Side-chain requirements for a nanobody against a Francisella lysozyme-family protein

A surface that mixes charges of both signs with exposed nonpolar groups poses a chemical problem: a binder must cover the nonpolar parts while accommodating the charged and polar groups it displaces from water. The 25-like lysozyme family protein of Francisella philomiragia presents such a site, formed by a helix and neighboring strands. Both the structures and the binding outcomes described here are predictions from modeling, with no measurement behind them.

The target sequence, possibly one domain of the protein, is: MAYDRETGKQINDYIANIKQQITEILQTPKTTRLKNRKYGCELYKLIDKPINEQLKREVVRIVYEAIVEQLSQVKVLQVLVEVEFGKLVIHIEFEVNNQIDNTDVAIGNIYG

The starting nanobody is: EVQLVESGGGLVQAGGSLRLSCVASGIIDDDDQMAWYRQPPGNERDWVATIFLGHTNYADSVKGRFTVSRDNAKNTLYLQMNSLEPEDTATYYCWDPFDRIWGQGTLVTVSS

A model of the two together, with the target as the first chain:
Amino acid sequence: MAYDRETGKQINDYIANIKQQITEILQTPKTTRLKNRKYGCELYKLIDKPINEQLKREVVRIVYEAIVEQLSQVKVLQVLVEVEFGKLVIHIEFEVNNQIDNTDVAIGNIYG
Amino acid sequence: EVQLVESGGGLVQAGGSLRLSCVASGIIDDDDQMAWYRQPPGNERDWVATIFLGHTNYADSVKGRFTVSRDNAKNTLYLQMNSLEPEDTATYYCWDPFDRIWGQGTLVTVSS
């Protein structure tokens, strides 16, 4: 995103920070943070399960709950799950500060 | 194979109310994301509301006036629209992100 003046740069940096926080939450197994055992998500429980429709629904639930619990400033419009070459790609569409954006997080290489 | 059918649209005066329904042909429950979008004449589809796991989110333009809800026993998603304004005139669509299925739409016209 090109910058307009200082306001545009600050907004883009903030949204980029939100995307980084989403990624870190989804890449962090719950209970690995000593000071915040609720931080992260439970996607690690799905390691080695077959990729099917039920697994995708469970991924959506886990991702959505993790984001709404830990990023109260974010409105989640939707969470989609795709399978690419044996790994899950999670697409999160969200709104923050009246701006809609999205980010992708790949699972499969993250825990293994 | 999941089909979504919207109903309840029509002509209403400004300040009026309508309740839209979206009936799913398959079983839906709290683990299924569901959303309402709308497409004003000559414009792109805009997000209206999302319901998932008992959480609801609304576009700022409808917050406080619209309420999304679901009745899992009837496989039905609702959009209660109060204090309607001419700017709410649009075709309203039910959306299932997991299955990537849109309903056919129901037209709401708000006259001044």

Numbering runs sequentially along each chain and follows no antibody scheme. Every replacement is in the binder, and each variant is compared with the working design, the best so far.

The first variant combines Asp32 to Ser in CDR1 with Phe52 to Pro in CDR2. Asp32 forms a salt bridge with target Arg57, and Phe52 lies against Val60, Arg61 and Tyr64 on the target helix. Predicted affinity is lower. Serine finds no steady partner and proline reaches only the tyrosine, so the lost charge pair, the reduced coverage or both may be responsible.

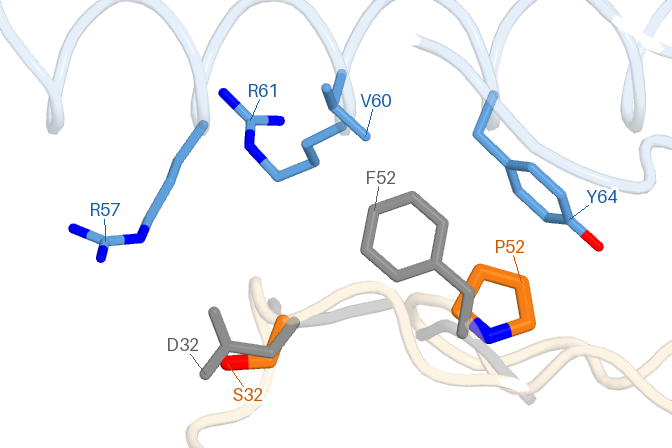
Asp32 to Ser and Phe52 to Pro near target Arg57, Val60, Arg61 and Tyr64, with old side chains gray, new ones orange and target residues blue. Each close-up shows one of several predicted models, with close polar atoms joined by dashes; the description keeps to bonds found in a majority of the models.

Phe52 to Glu puts a carboxylate where the ring meets that same helical patch. This is predicted to destabilize the complex severely, and no reliable pose emerges. Despite the nearby target Arg61, a charge probably substitutes poorly for a ring covering valine and tyrosine.

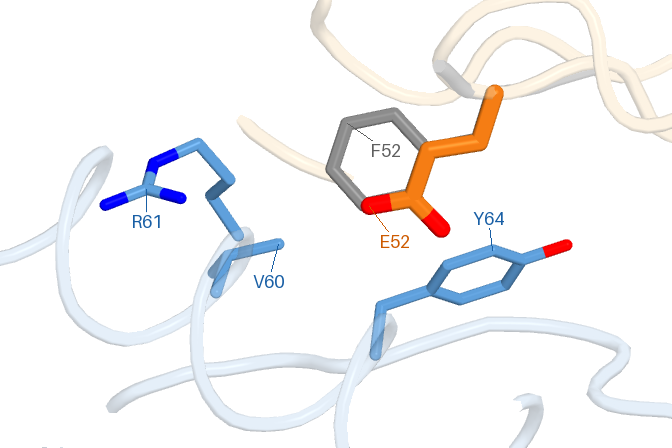
Phe52 to Glu, overlaid on the earlier pose, with target Val60, Arg61 and Tyr64.

Phe52 to Trp is next paired with His55 to Lys, changing two CDR2 residues that both touch target Tyr64. Predicted affinity is much lower, again without a trustworthy pose. The larger ring and the new positive charge arrive together, so their effects cannot be separated.

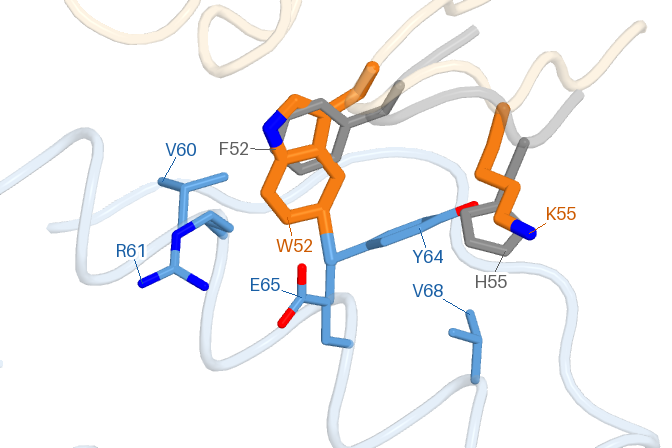
Phe52 to Trp and His55 to Lys beside target Val60, Arg61, Tyr64, Glu65 and Val68.

In CDR3, Asp99 to Gly removes a carboxylate that sits near the like charge of target Glu53. The replacement is predicted to destabilize the complex greatly, and the binder's placement becomes uncertain. Relief of repulsion should help, so the contacts do not explain this; glycine may leave the loop too flexible.

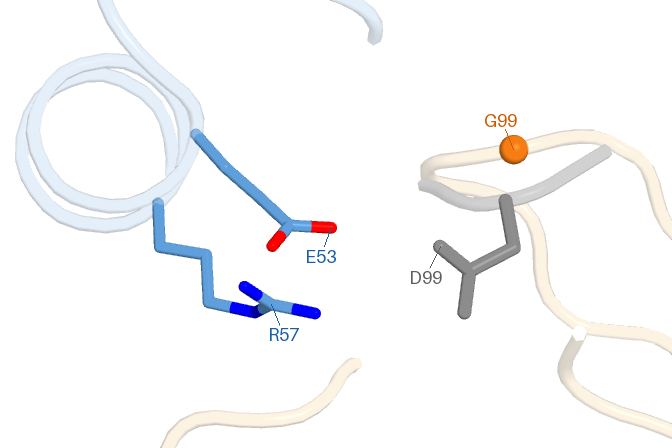
Asp99 to Gly, overlaid on the earlier pose, with target Glu53 and Arg57.

Trp95 to Leu alters a CDR3 residue that hydrogen bonds to Gln78 on a target strand. The variant has far lower predicted affinity and cannot be placed with confidence. Leucine lacks the indole's hydrogen-bond donor, and its smaller bulk may also give the loop less support.

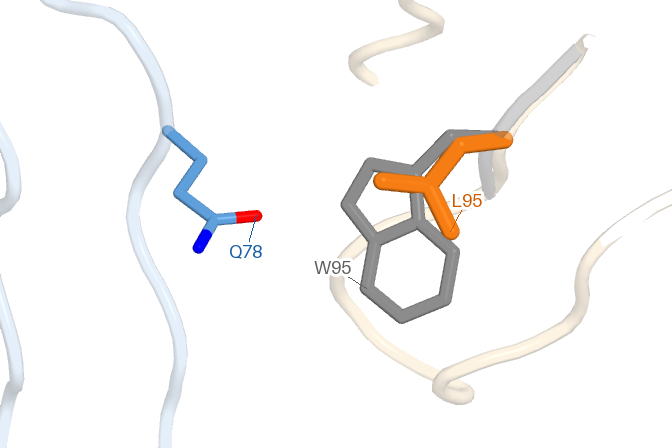
Trp95 to Leu, overlaid on the earlier pose, with target Gln78.

Asp99 to Arg reverses the charge facing target Glu53. This is predicted to stabilize the complex, and the variant becomes the working design. The repulsion between acids disappears, although the arginine now lies near the like charge of target Arg57. Given the glycine result, the benefit probably requires a suitable side chain as well as removal of the acid.

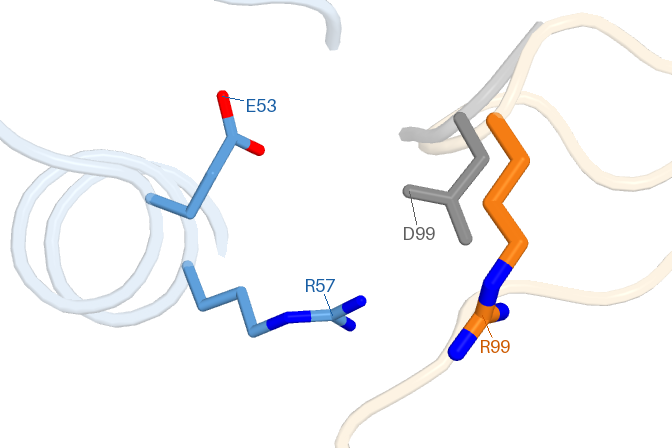
Asp99 to Arg with target Glu53 and Arg57.

Two further CDR3 replacements come together, Phe98 to Leu and Arg100 to Glu. Phe98 rests against target Lys56 and Arg57, while Arg100 forms a salt bridge with target Glu82. Predicted affinity is sharply lower. Leucine keeps the ring's partners and adds target Glu53, which also pairs with binder Arg99, but the new glutamate holds no steady contact. Exchanging an attraction for a potential repulsion at position 100 is the likelier cause.

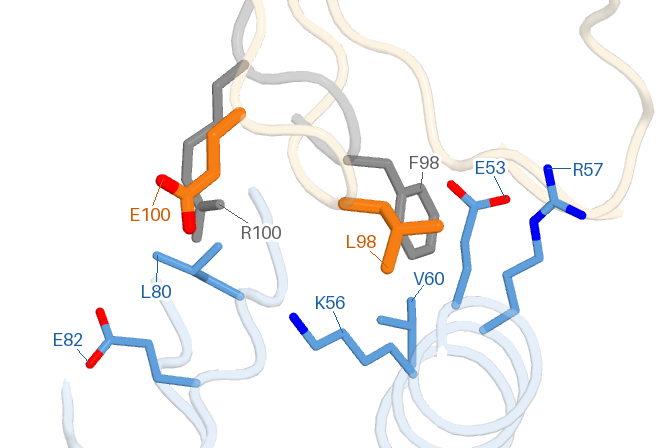
Phe98 to Leu and Arg100 to Glu with target Glu53, Lys56, Arg57, Val60, Leu80 and Glu82.

Arg100 to Ile, made alone, puts a neutral side chain in place of the partner of target Glu82. It is predicted to destabilize the complex, though less severely than the preceding pair. Isoleucine makes no lasting contact, which suggests that the salt bridge is valuable in itself.

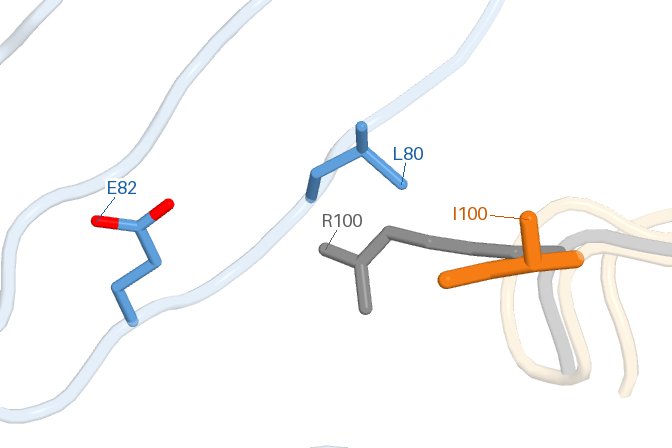
Arg100 to Ile near target Leu80 and Glu82.

Phe98 to Leu returns alongside Leu53 to Arg in CDR2. The phenylalanine touches target Lys56 and Arg57, and Leu53 touches target Arg61 and Glu65. Predicted affinity is higher, and both replacements are carried forward. Binder Leu98 spans target Glu53, Lys56 and Arg57, while binder Arg53 lies along target Arg61 despite their shared charge. Elsewhere, binder Asp29 gains a salt bridge with target Arg57, and binder Gln33 hydrogen bonds to target Tyr64 as binder His55 and Asn57 lose contact with it. The gain may come from this wider rearrangement and cannot be assigned to either replacement.

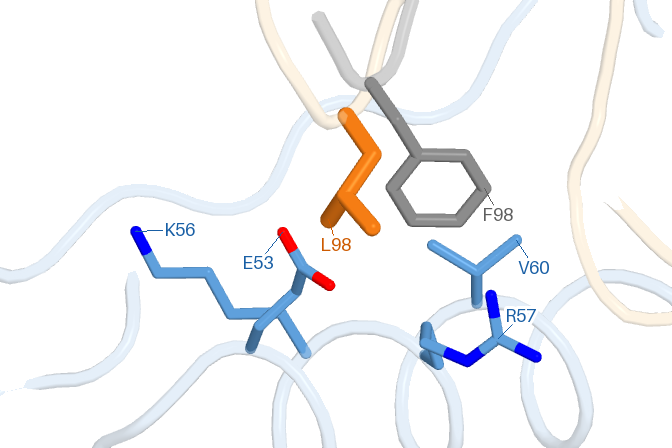
Phe98 to Leu with target Glu53, Lys56, Arg57 and Val60.

Asp29 to Ile changes the CDR1 residue that has just paired with target Arg57. The replacement is predicted to stabilize the complex and joins the working design. Isoleucine has no steady target contact, and binder Gln33 no longer nestles against target Val79, so the contacts offer no explanation. The salt bridge may be dispensable because binder Asp32 already serves the same arginine.

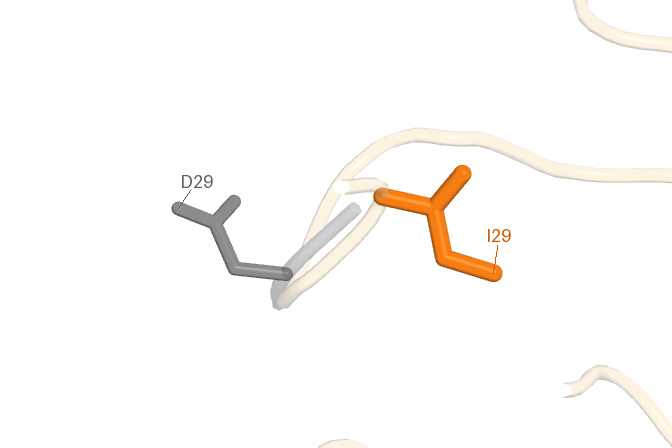
Asp29 to Ile, with the old binder overlaid on the new pose and no target residue near enough to draw.

Asp32 to Asn neutralizes that remaining partner of target Arg57, while Pro97 to Leu enlarges a CDR3 residue that only grazes target Gln78, Val79 and Leu80. Predicted affinity is far lower, with no dependable pose. Loss of the salt bridge would fit the earlier serine variant, but leucine could also crowd the strand or reshape the loop.

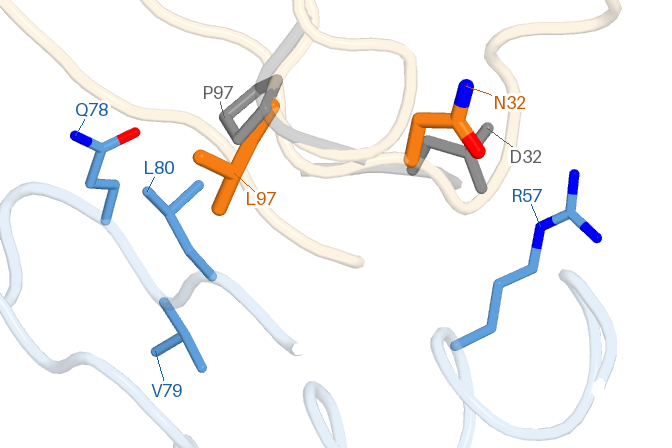
Asp32 to Asn and Pro97 to Leu, overlaid on the earlier pose, with target Arg57, Gln78, Val79 and Leu80.

Another variant combines Thr50 to Pro in CDR2 with Pro97 to Ala. Thr50 touches target Leu77 and hydrogen bonds to its backbone, whereas Pro97 meets the strand only lightly. Predicted affinity is essentially unchanged, and the working design stands. Pro50 keeps the nonpolar contact without the hydrogen bond, and Ala97 still brushes target Gln78 and Leu80. Both positions seem to tolerate these compact residues, although opposing effects could cancel.

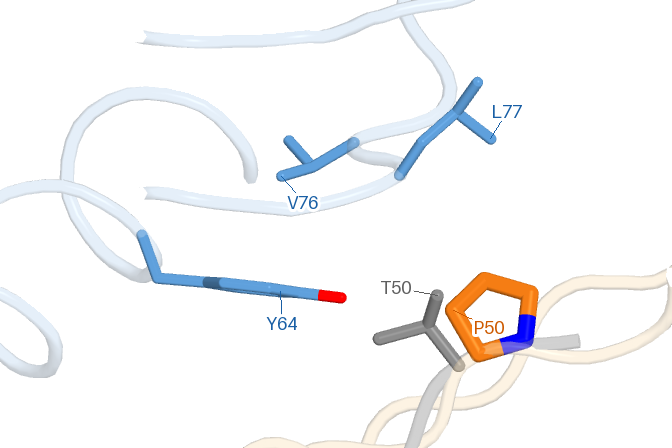
Thr50 to Pro with target Tyr64, Val76 and Leu77.

Gln33 to Leu is tested with Pro97 to His, again at the lightly touching CDR3 position. Gln33 in CDR1 links the target's helix and strand, contacting Val60, Tyr64 and Gln78 and hydrogen bonding to Tyr64 and the Val79 backbone. The pair is predicted to destabilize the complex strongly. Leucine retains only the nonpolar contacts with the helix, while histidine settles against target Leu80, which binder Arg100 ceases to touch. Lost hydrogen bonds and added bulk at position 97 are both plausible causes.

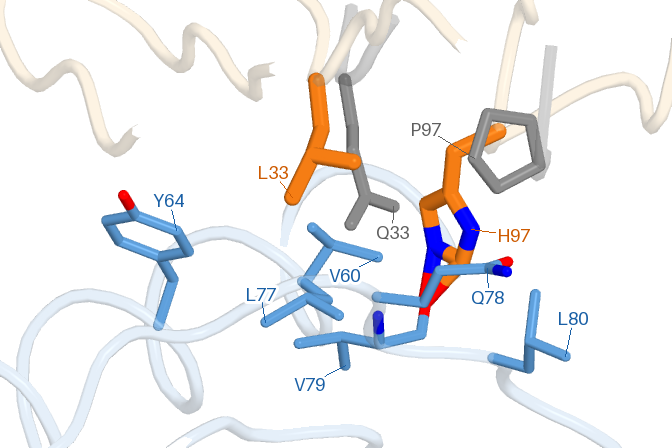
Gln33 to Leu and Pro97 to His with target Val60, Tyr64, Leu77, Gln78, Val79 and Leu80.

Arg53 to Trp accompanies Leu98 to Thr. The arginine lies along target Arg61, and the leucine covers target Glu53, Lys56 and Arg57. A much lower affinity is predicted. Tryptophan reaches target Arg61 and Tyr64, but threonine loses steady contact, and binder Gln33 slips away from target Val60 and Gln78. Threonine may be too short and polar to cover the hydrocarbon stems of the charged residues, though tryptophan could also shift the pose.

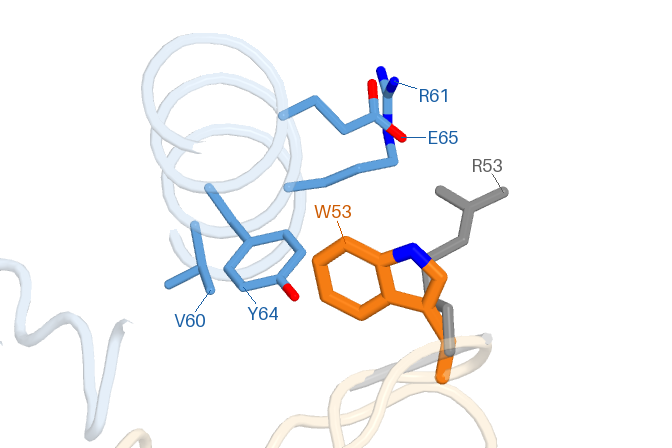
Arg53 to Trp with target Val60, Arg61, Tyr64 and Glu65.

In CDR2, His55 to Leu is combined with Thr56 to Ile. His55 now touches target Val68, and Thr56 has no regular partner. Together they are predicted to stabilize the complex, and both are retained. Leu55 lies against target Tyr64, Ile56 makes no steady contact, and binder Arg99 gains contact with target Glu53. Leucine on an aromatic ring is a reasonable source of the gain, but an indirect contribution from isoleucine remains possible.

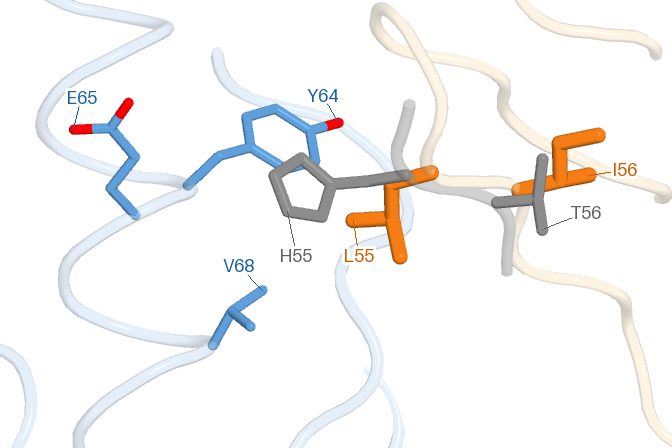
His55 to Leu and Thr56 to Ile near target Tyr64, Glu65 and Val68.

Arg53 to Lys and Leu98 to Arg revisit the residues that meet, respectively, target Arg61 and the group of target Glu53, Lys56 and Arg57. Predicted affinity is far lower, and the pose is unresolved. Arginine at position 98 would bring positive charge against basic residues, while lysine lacks the flat guanidinium group that can stack with another arginine. Either could account for the result.

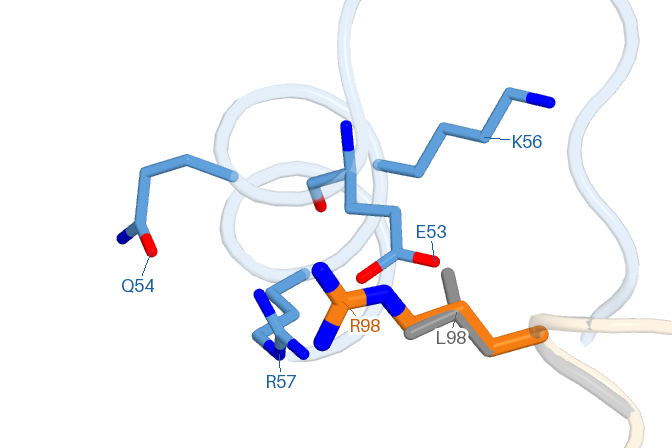
Leu98 to Arg, overlaid on the earlier pose, with target Glu53, Gln54, Lys56 and Arg57.

Phe52 to Trp, now alone, enlarges the ring over target Val60, Arg61 and Tyr64. Predicted affinity stays about level, and phenylalanine is kept. Tryptophan holds the arginine and tyrosine but loses the valine. This tolerance suggests that Lys55 contributed to the earlier loss with tryptophan, although the surrounding design has since changed.

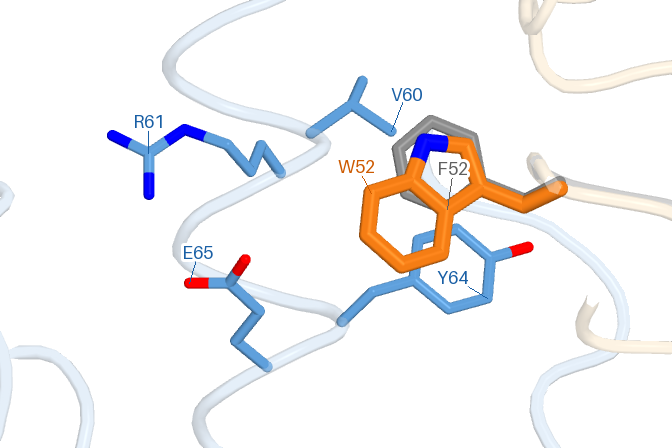
Phe52 to Trp with target Val60, Arg61, Tyr64 and Glu65.

The best design overall carries Asp29 to Ile, Leu53 to Arg, His55 to Leu, Thr56 to Ile, Phe98 to Leu and Asp99 to Arg. Its interface is modeled with confidence, and its predicted affinity is far higher than that of the starting nanobody.

Its sequence is: EVQLVESGGGLVQAGGSLRLSCVASGIIIDDDQMAWYRQPPGNERDWVATIFRGLINYADSVKGRFTVSRDNAKNTLYLQMNSLEPEDTATYYCWDPLRRIWGQGTLVTVSS

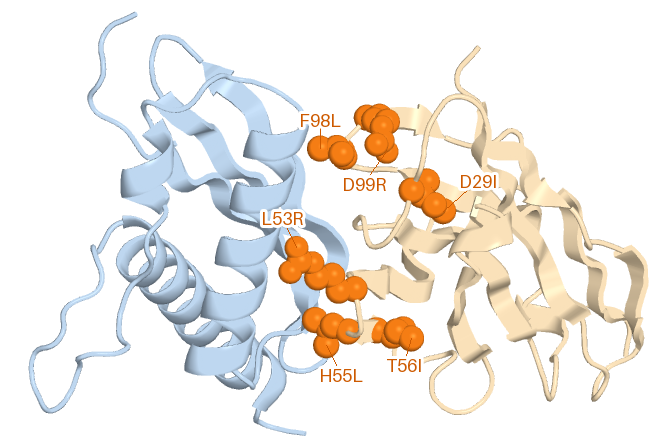
The final complex, with the target pale blue, the binder pale orange and side chains that differ from the start as orange spheres.

Against the target helix, the predictions favor an aromatic residue at binder position 52 and nonpolar side chains at 55 and 98, where leucine serves. They also favor complementary charges: binder Arg99 for target Glu53, Arg100 for target Glu82 and, less conclusively, Asp32 for target Arg57. Along the strands, the favored design hydrogen bonds through binder Trp95 to target Gln78 and through binder Gln33 to the target Val79 backbone. Its framework Trp47 and Asp60 meet target Lys75 but remain untested. Binder Arg53 and Ile56 are supported only in combination with other replacements, and Ile29 helps for reasons the contacts do not reveal.

The predictions argue against an acid at binder position 52, glycine at 99, leucine at 95 and loss of the positive charge at 100. With less certainty, because the evidence comes from paired replacements, they also disfavor removing the charge at 32 or the amide at 33, lysine at 55, a bulky residue at 97, and a short polar or basic residue at 98.